The target is an ASCH domain-containing protein, or one domain of it, from the TACK group of archaea. Its site is a mostly helical surface where acidic side chains lie beside hydrophobic ones.

Target sequence: MKVLKFKGKYKSWIISGRKRSTIRMETSLNPGDLVYLEAGEERIGEAIIREVRELSLGEIDDDLAREDGFQSVDDLIDELISIYGDEIFNRRLKLIRFDLIGRD

Starting binder, a nanobody: QLQLVESGGGLVQAGGSLRLSCTASGRAYQMGWFRQGPGKEREFVALILIRRGNTYYADSVKGRFTISRDNAKNTLYLQMNSLKSEDTAVYYCAAVPAKDGPEPRKWYWGKGTRVTVSS

Predicted starting complex, target first:
């Protein structure tokens, strides 16, 4: 079973349902995959992958940012740049949508 | 449609400076500069996030280029100092429209302005 890892600060966001997606440079995940979610060094539980979609930064709107757990597009873009640097502007990204289906 | 018009390109000697301008026809969430050199793919130069004013730069221009905006004029600037021959490119303004406009939320591009840096 694959593990999807997050910064520790996202644990409470994922548990509460505030964060239901993640944006990555690359992924091997497919819709229907069962994964474990971890934040920091802590396990959260099991999730099912609902969608994997290619995305450029210009396609991010406020609804997508809120689904990702952020207040605004600006907050999400700041975080993506802090994680991945400026390369995010030169490549298409992967939007991964998931549902938490079980807690540890 | 969100329209972007660049200006300020030209020929400049190495070590020199240029200031590029870009006027947008509508409000934007984010605006930035990209460039395409001869035989190369378009690459990121600089970005400004409109609401908070945060700025980001490609490593190759950091410390030499400054992105800024004038919200009253809806105009984006790129101050380019200490220019090098490697900065020779067509420079493109890019913007993502604000949510309160009719345009889809994606990057919109200007037609570009040419910068040539001679040695």
């Amino acid at each position: 079973m694959k593990v999807l890892k997050f910064k520790g600060k996202y644990k409470s966001w994922i548990i509460s349902g505030r964060k239901r997606s993640t944006i990555r440079m690359e992924t091997s995940l497919n819709p229907g995959d069962l994964v474990y979610l971890e934040a920091g060094e802590e396990r959260i539980g099991e999730a099912i992958i609902r969608e994997v979609r290619e995305l450029s930064l210009g396609e991010i709107d406020d609804d997508l940012a809120r689904e990702d757990g952020f207040q605004s597009v600006d907050d999400l873009i700041d975080e993506l740049i802090s994680i991945y640097g400026d390369e995010i502007f030169n490549r298409r990204l992967k939007l991964i949508r998931f549902d938490l289906i079980g807690r540890d | 449609q969100l329209q972007l018009v660049e200006s300020g390109g030209g020929l400049v000697q190495a070590g020199g400076s240029l200031r590029l301008s870009c006027t947008a026809s509508g409000r934007a969430y984010q605006m930035g500069w990209f460039r395409q050199g001869p035989g190369k793919e378009r690459e990121f130069v600089a970005l400004i996030l409109i609401r908070r004013g945060n700025t980001y730069y490609a490593d190759s221009v950091k410390g030499r280029f400054t992105i800024s905006r004038d919200n009253a004029k809806n105009t984006l600037y790129l101050q380019m100092n200490s220019l090098k021959s490697e900065d020779t490119a067509v420079y493109y303004c890019a913007a993502v429209p604000a949510k309160d406009g009719p345009e889809p939320r994606k990057w919109y591009w200007g037609k570009g302005t040419r910068v040539t840096v001679s040695s």

Residues are numbered sequentially along each chain, not by an antibody scheme. All structures and effects here come from computer predictions of the interface, not from measurement.

Q: What does asparagine in place of Arg52 do? In the starting binder, this arginine forms a salt bridge with target Asp75.

A: The predicted effect is strongly positive, and this mutant becomes the current lead. Asn52 hydrogen-bonds to target Asp78, while binder Gln30 and Arg51 settle against target Ile77 and Asp74, respectively. The shorter side chain may let its neighbours fit better, although binder Lys99 now approaches the similarly charged target Arg66.

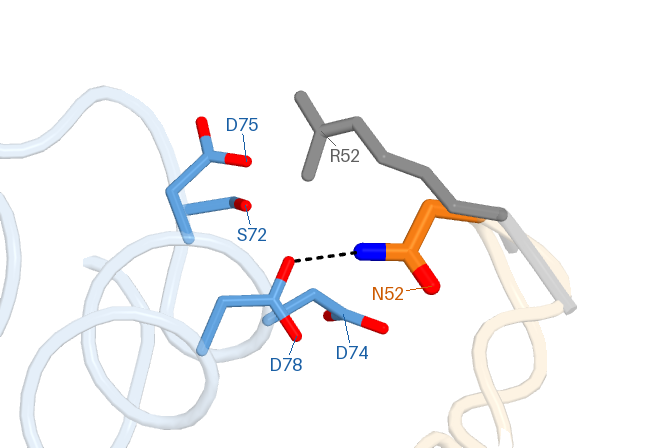
Asparagine (orange) in place of Arg52 (gray), with target Asp74, Asp75 and Asp78 in blue. In every panel, a dashed line is a polar contact in that particular model; only those that persist from model to model count as bonds in the text.

Q: Binder Arg51 forms salt bridges with target Asp62 and Asp74. How does tyrosine fare in its place?

A: It is predicted to diminish binding sharply. Tyr51 hydrogen-bonds to both aspartates, reaching Asp74 through a backbone contact, and touches target Ser72 and Val73. A neutral ring probably cannot make up for the lost charge pairing, and binder Lys106 also loses its backbone hydrogen bond to target Gly58.

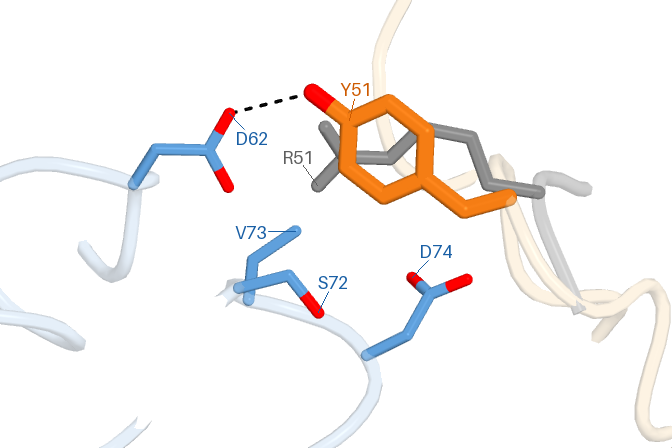
Tyrosine in place of Arg51, beside target Asp62, Ser72, Val73 and Asp74.

Q: What about histidine in place of Tyr29 with serine in place of Arg51? Tyr29 only grazes the target aspartates that Arg51 bridges.

A: The pair is predicted to be highly deleterious. No reliable binding pose emerges, so contacts cannot explain the result, though losing the positive charge may contribute.

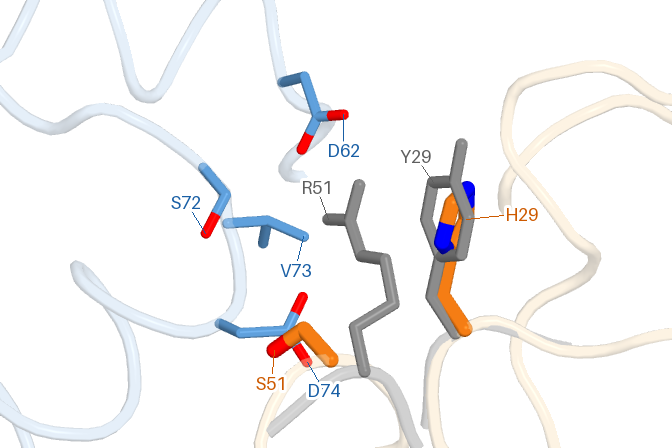
Histidine in place of Tyr29 and serine in place of Arg51, laid onto the earlier pose near target Asp62 and Asp74.

Q: Binder Tyr56 hydrogen-bonds to target Asp78 and rests against Ile81. What follows from leucine in its place, plus histidine in place of the salt-bridging Arg51?

A: This mutant is expected to reduce affinity greatly, and it cannot be placed on the target with confidence. Both mutations replace partners of target aspartates, so either could be responsible.

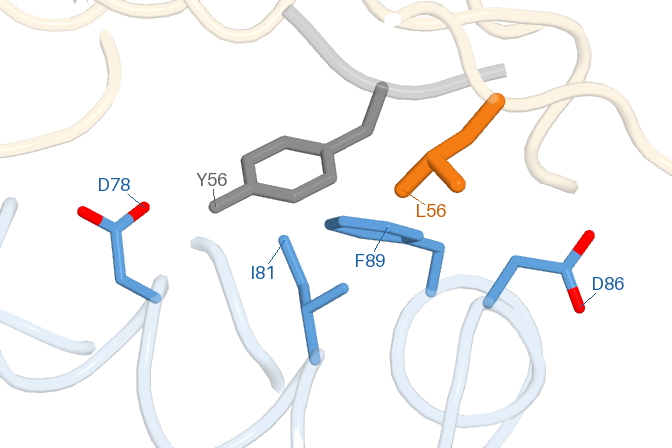
Leucine in place of Tyr56, with target Asp78, Ile81, Asp86 and Phe89.

Q: Binder Asn52 and Asn54 both hydrogen-bond to target Asp78. What happens with arginine in place of Asn52 and leucine in place of Asn54?

A: The predicted effect is negative. Arg52 forms salt bridges with target Asp75 and Asp78, but Leu54 hardly reaches Asp78, and binder Tyr56 no longer leans on it. Added salt bridges apparently do not compensate for disturbing this polar cluster.

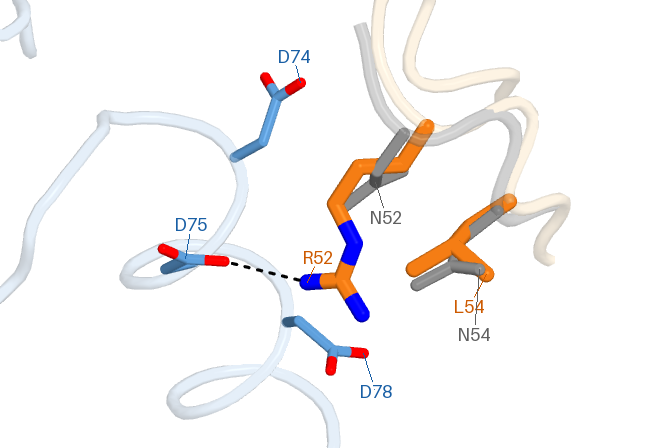
Arginine in place of Asn52 and leucine in place of Asn54, near target Asp74, Asp75 and Asp78.

Q: What does phenylalanine do in place of Tyr29, which lightly brushes target Asp62 and Asp74?

A: It is predicted to diminish binding. Phe29 meets target Val73 and binder Lys99 pairs with target Asp62, but binder Gln30 leaves target Ile77. The hydroxyl may suit these polar surroundings, though the contacts give no clear explanation.

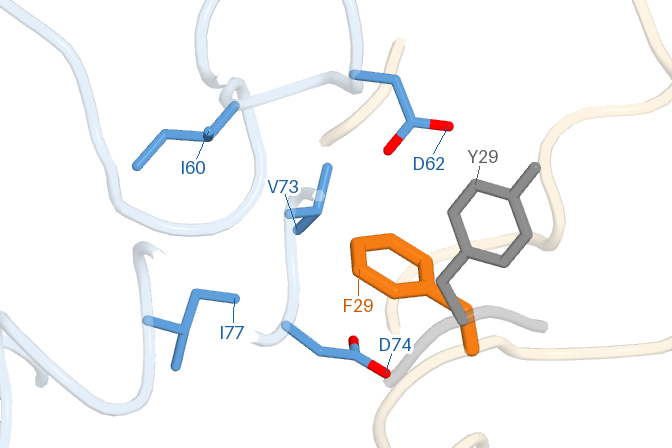
Phenylalanine in place of Tyr29, with target Asp62, Val73, Asp74 and Ile77.

Q: How does the binder respond to tyrosine in place of Asn52, a hydrogen-bond partner of target Asp78?

A: A large loss of affinity is expected. Tyr52 instead hydrogen-bonds to target Asp62 and lies against Ser72 and Asp74. Distant contacts change too, with binder Phe34 leaving target Phe89, which suggests that the bulky ring shifts the whole nanobody.

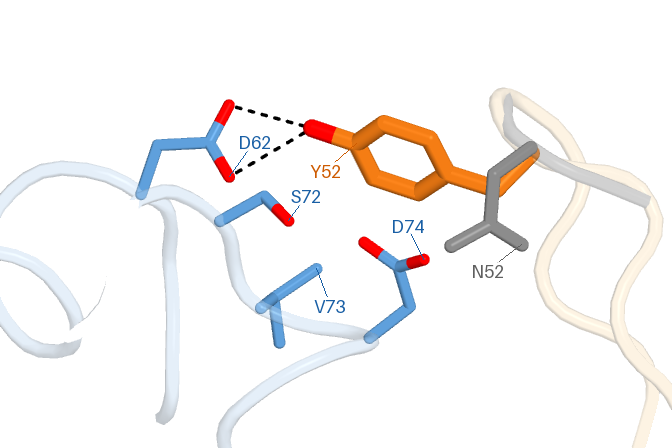
Tyrosine in place of Asn52, with the old binder laid onto the new pose near target Asp62, Ser72 and Asp74.

Q: Binder Val96 sits against target Gly58. What is the effect of leucine in its place?

A: The mutation is predicted to be strongly deleterious. Leu96 still touches Gly58, but the backbone hydrogen bond between that glycine and binder Lys106 disappears. The longer side chain may hold the two backbones apart.

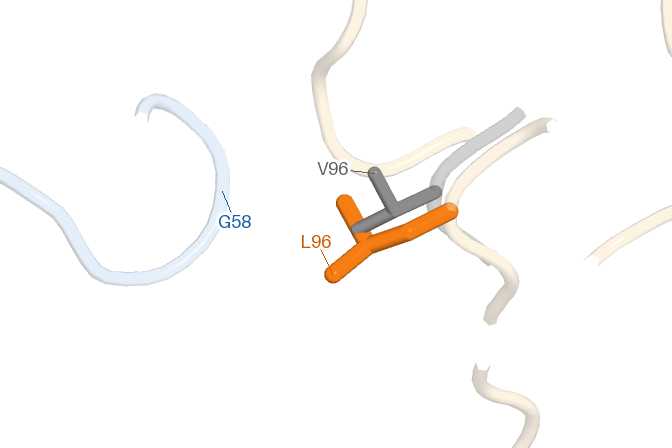
Leucine in place of Val96, next to target Gly58.

Q: What about valine in place of Leu49, which nestles against target Asp74 and Ile77?

A: The predicted effect is strongly negative, and there is no dependable pose to inspect. Valine may be too short to fill the space that leucine occupies.

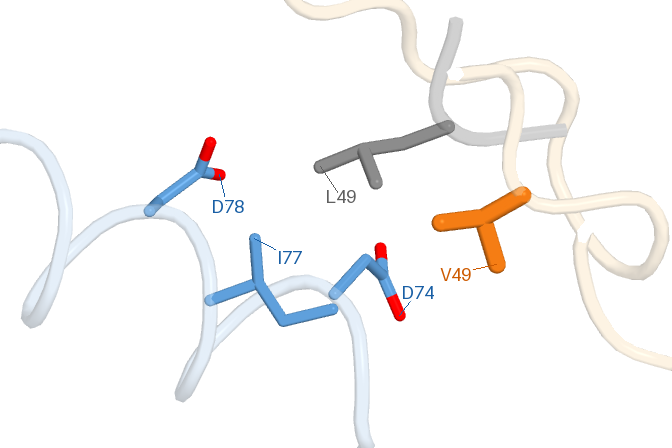
Valine in place of Leu49, with target Asp74, Ile77 and Asp78.

Q: Binder Trp107 covers target Gly58. How does asparagine perform in its place?

A: It is expected to reduce affinity. Asn107 scarcely reaches the glycine, and at target Asp74, binder Arg51 loses a salt bridge while binder Asn52 gains contact. A small polar side chain is probably a poor cover for the backbone that glycine leaves exposed.

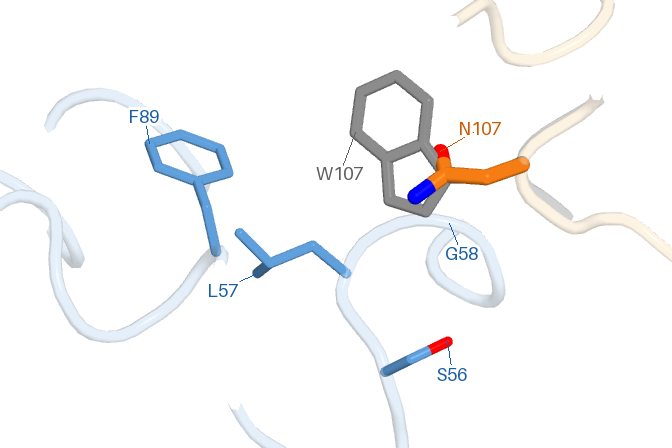
Asparagine in place of Trp107, near target Leu57, Gly58 and Phe89.

Q: What comes of glycine in place of Arg51 and glutamine in place of Lys106? The arginine bridges target Asp62 and Asp74, and the lysine's backbone bonds to target Gly58.

A: Together they are predicted to diminish binding. Gln106 keeps the backbone bond, whereas Gly51 offers only a backbone hydrogen bond to target Asp74. The missing salt bridges are the likelier cause, although neither mutation is tested alone.

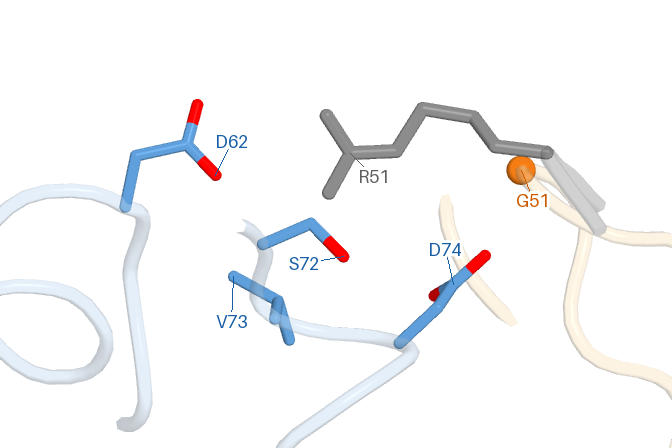
Glycine in place of Arg51, with target Asp62, Ser72, Val73 and Asp74.

Q: What does glutamine do in place of Arg105, which lies against target Asp61?

A: It is predicted to be beneficial, and it joins Asn52 in the current lead. Gln105 keeps the contact, and the arginine has no salt bridge to give up. Binder Lys99 moves away from target Arg66, which may ease repulsion, but binder Asp59 approaches target Asp86, so the reason is uncertain.

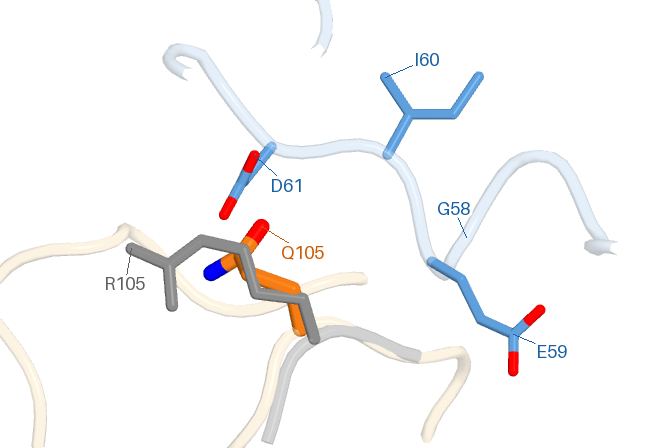
Glutamine in place of Arg105, beside target Glu59, Ile60 and Asp61.

Q: Binder Leu47 touches target Phe89, and binder Tyr56 engages target Asp78 and Ile81. What happens with valine in place of Leu47 and lysine in place of Tyr56?

A: Affinity is expected to fall steeply, and no trustworthy pose results. Lost hydrophobic packing may outweigh any attraction between lysine and the acidic surface, but the two effects cannot be separated.

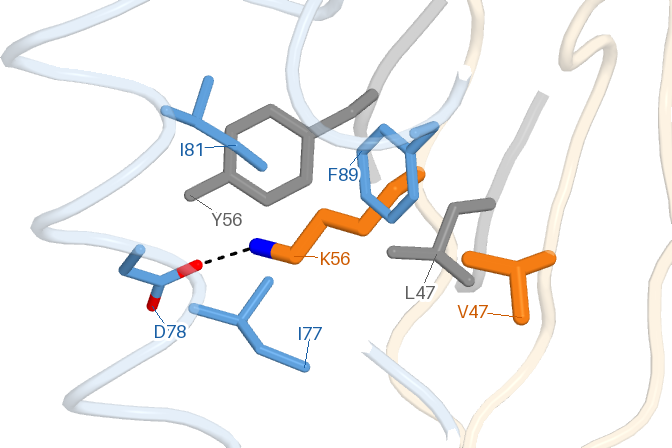
Valine in place of Leu47 and lysine in place of Tyr56, with target Asp78, Ile81 and Phe89.

Q: What about tryptophan in place of Gln30 with isoleucine in place of Trp107? In the current lead, Gln30 meets target Ile77, and Trp107 meets target Gly58 and Phe89.

A: The pair is predicted to boost binding greatly, and both mutations enter the current lead. Trp30 rests on Ile77, Ile107 still covers Gly58, and binder Tyr29 now lies against target Asp61 and Asp62, hydrogen-bonding to the latter's backbone. The large ring may bury Ile77 better, though neither mutation can be credited alone.

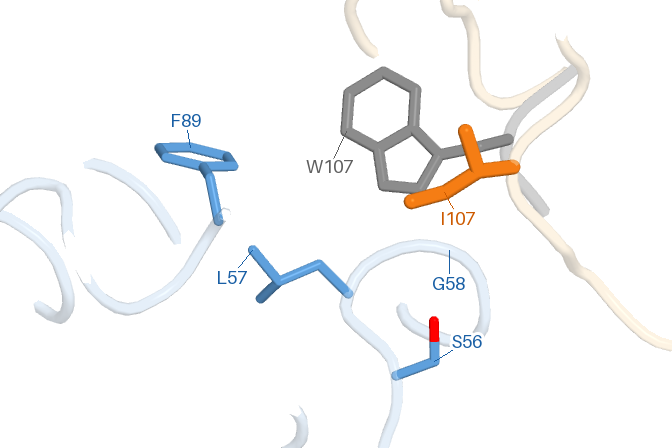
Isoleucine in place of Trp107, near target Leu57, Gly58 and Phe89.

Q: Binder Leu49 still contacts target Asp74 and Ile77. How does valine fare in its place in this background?

A: The predicted effect is again strongly negative. Val49 reaches Asp74 but not Ile77, and binder Arg51 and Asn52 lose their backbone hydrogen bonds to target Asp74. Leucine's reach seems to help seat the neighbouring loop.

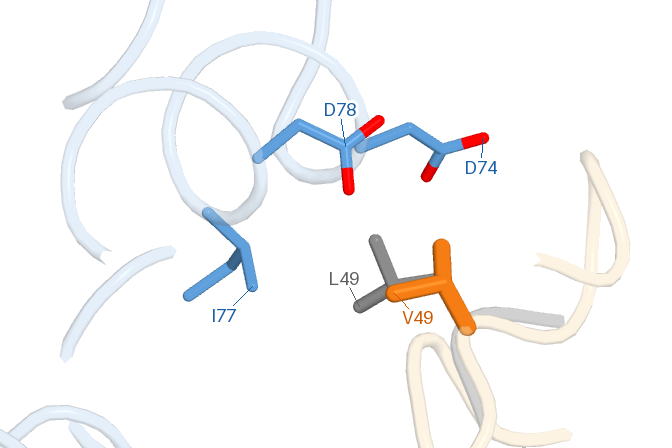
Valine in place of Leu49, beside target Asp74, Ile77 and Asp78.

Q: What follows from isoleucine in place of Tyr29, which now contacts target Asp61, Asp62 and Val73?

A: This mutation is predicted to be highly deleterious. Ile29 retains only the Val73 contact, while binder Gln105, Lys106 and Ile107 lose their hold on target Asp61 and Gly58. Tyrosine's ring and hydroxyl probably help anchor this side of the interface.

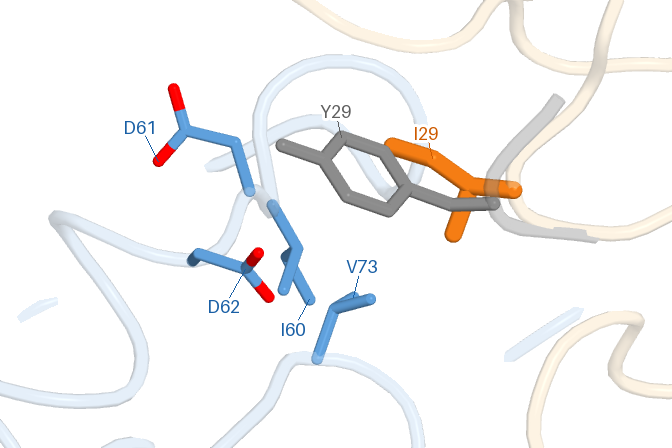
Isoleucine in place of Tyr29, with target Asp61, Asp62 and Val73.

The highest-ranked design carries Trp30, Asn52, Gln105 and Ile107, and is predicted to bind far better than the starting nanobody.

Its sequence: QLQLVESGGGLVQAGGSLRLSCTASGRAYWMGWFRQGPGKEREFVALILIRNGNTYYADSVKGRFTISRDNAKNTLYLQMNSLKSEDTAVYYCAAVPAKDGPEPQKIYWGKGTRVTVSS

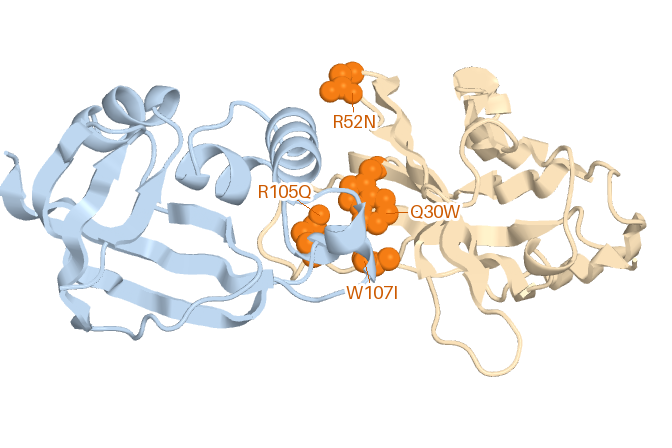
The final complex, with the target pale blue, the binder pale orange and side chains that differ from the start as orange spheres.

The predictions favor a binder that meets the target's aspartates with well-placed partners: arginine at binder position 51 for Asp62 and Asp74, tyrosine at 29 for the Asp62 backbone, and asparagines at 52 and 54 with tyrosine at 56 for Asp78. Positive charge is not favored everywhere, since neutral amides outrank arginine at 52 and 105.

They also favor close hydrophobic packing. Binder Leu49 and Trp30 cover target Ile77, and binder Phe34, Phe44 and Leu47 surround target Phe89, though of these only Leu49 is tested alone. At target Gly58, the preferred arrangement is binder Val96, a nonpolar side chain at 107 and an intact backbone bond from 106. The changes to avoid are replacing binder Arg51 or Tyr29, shortening Leu49, enlarging Val96, and putting a bulky residue at 52 or a small polar one at 107.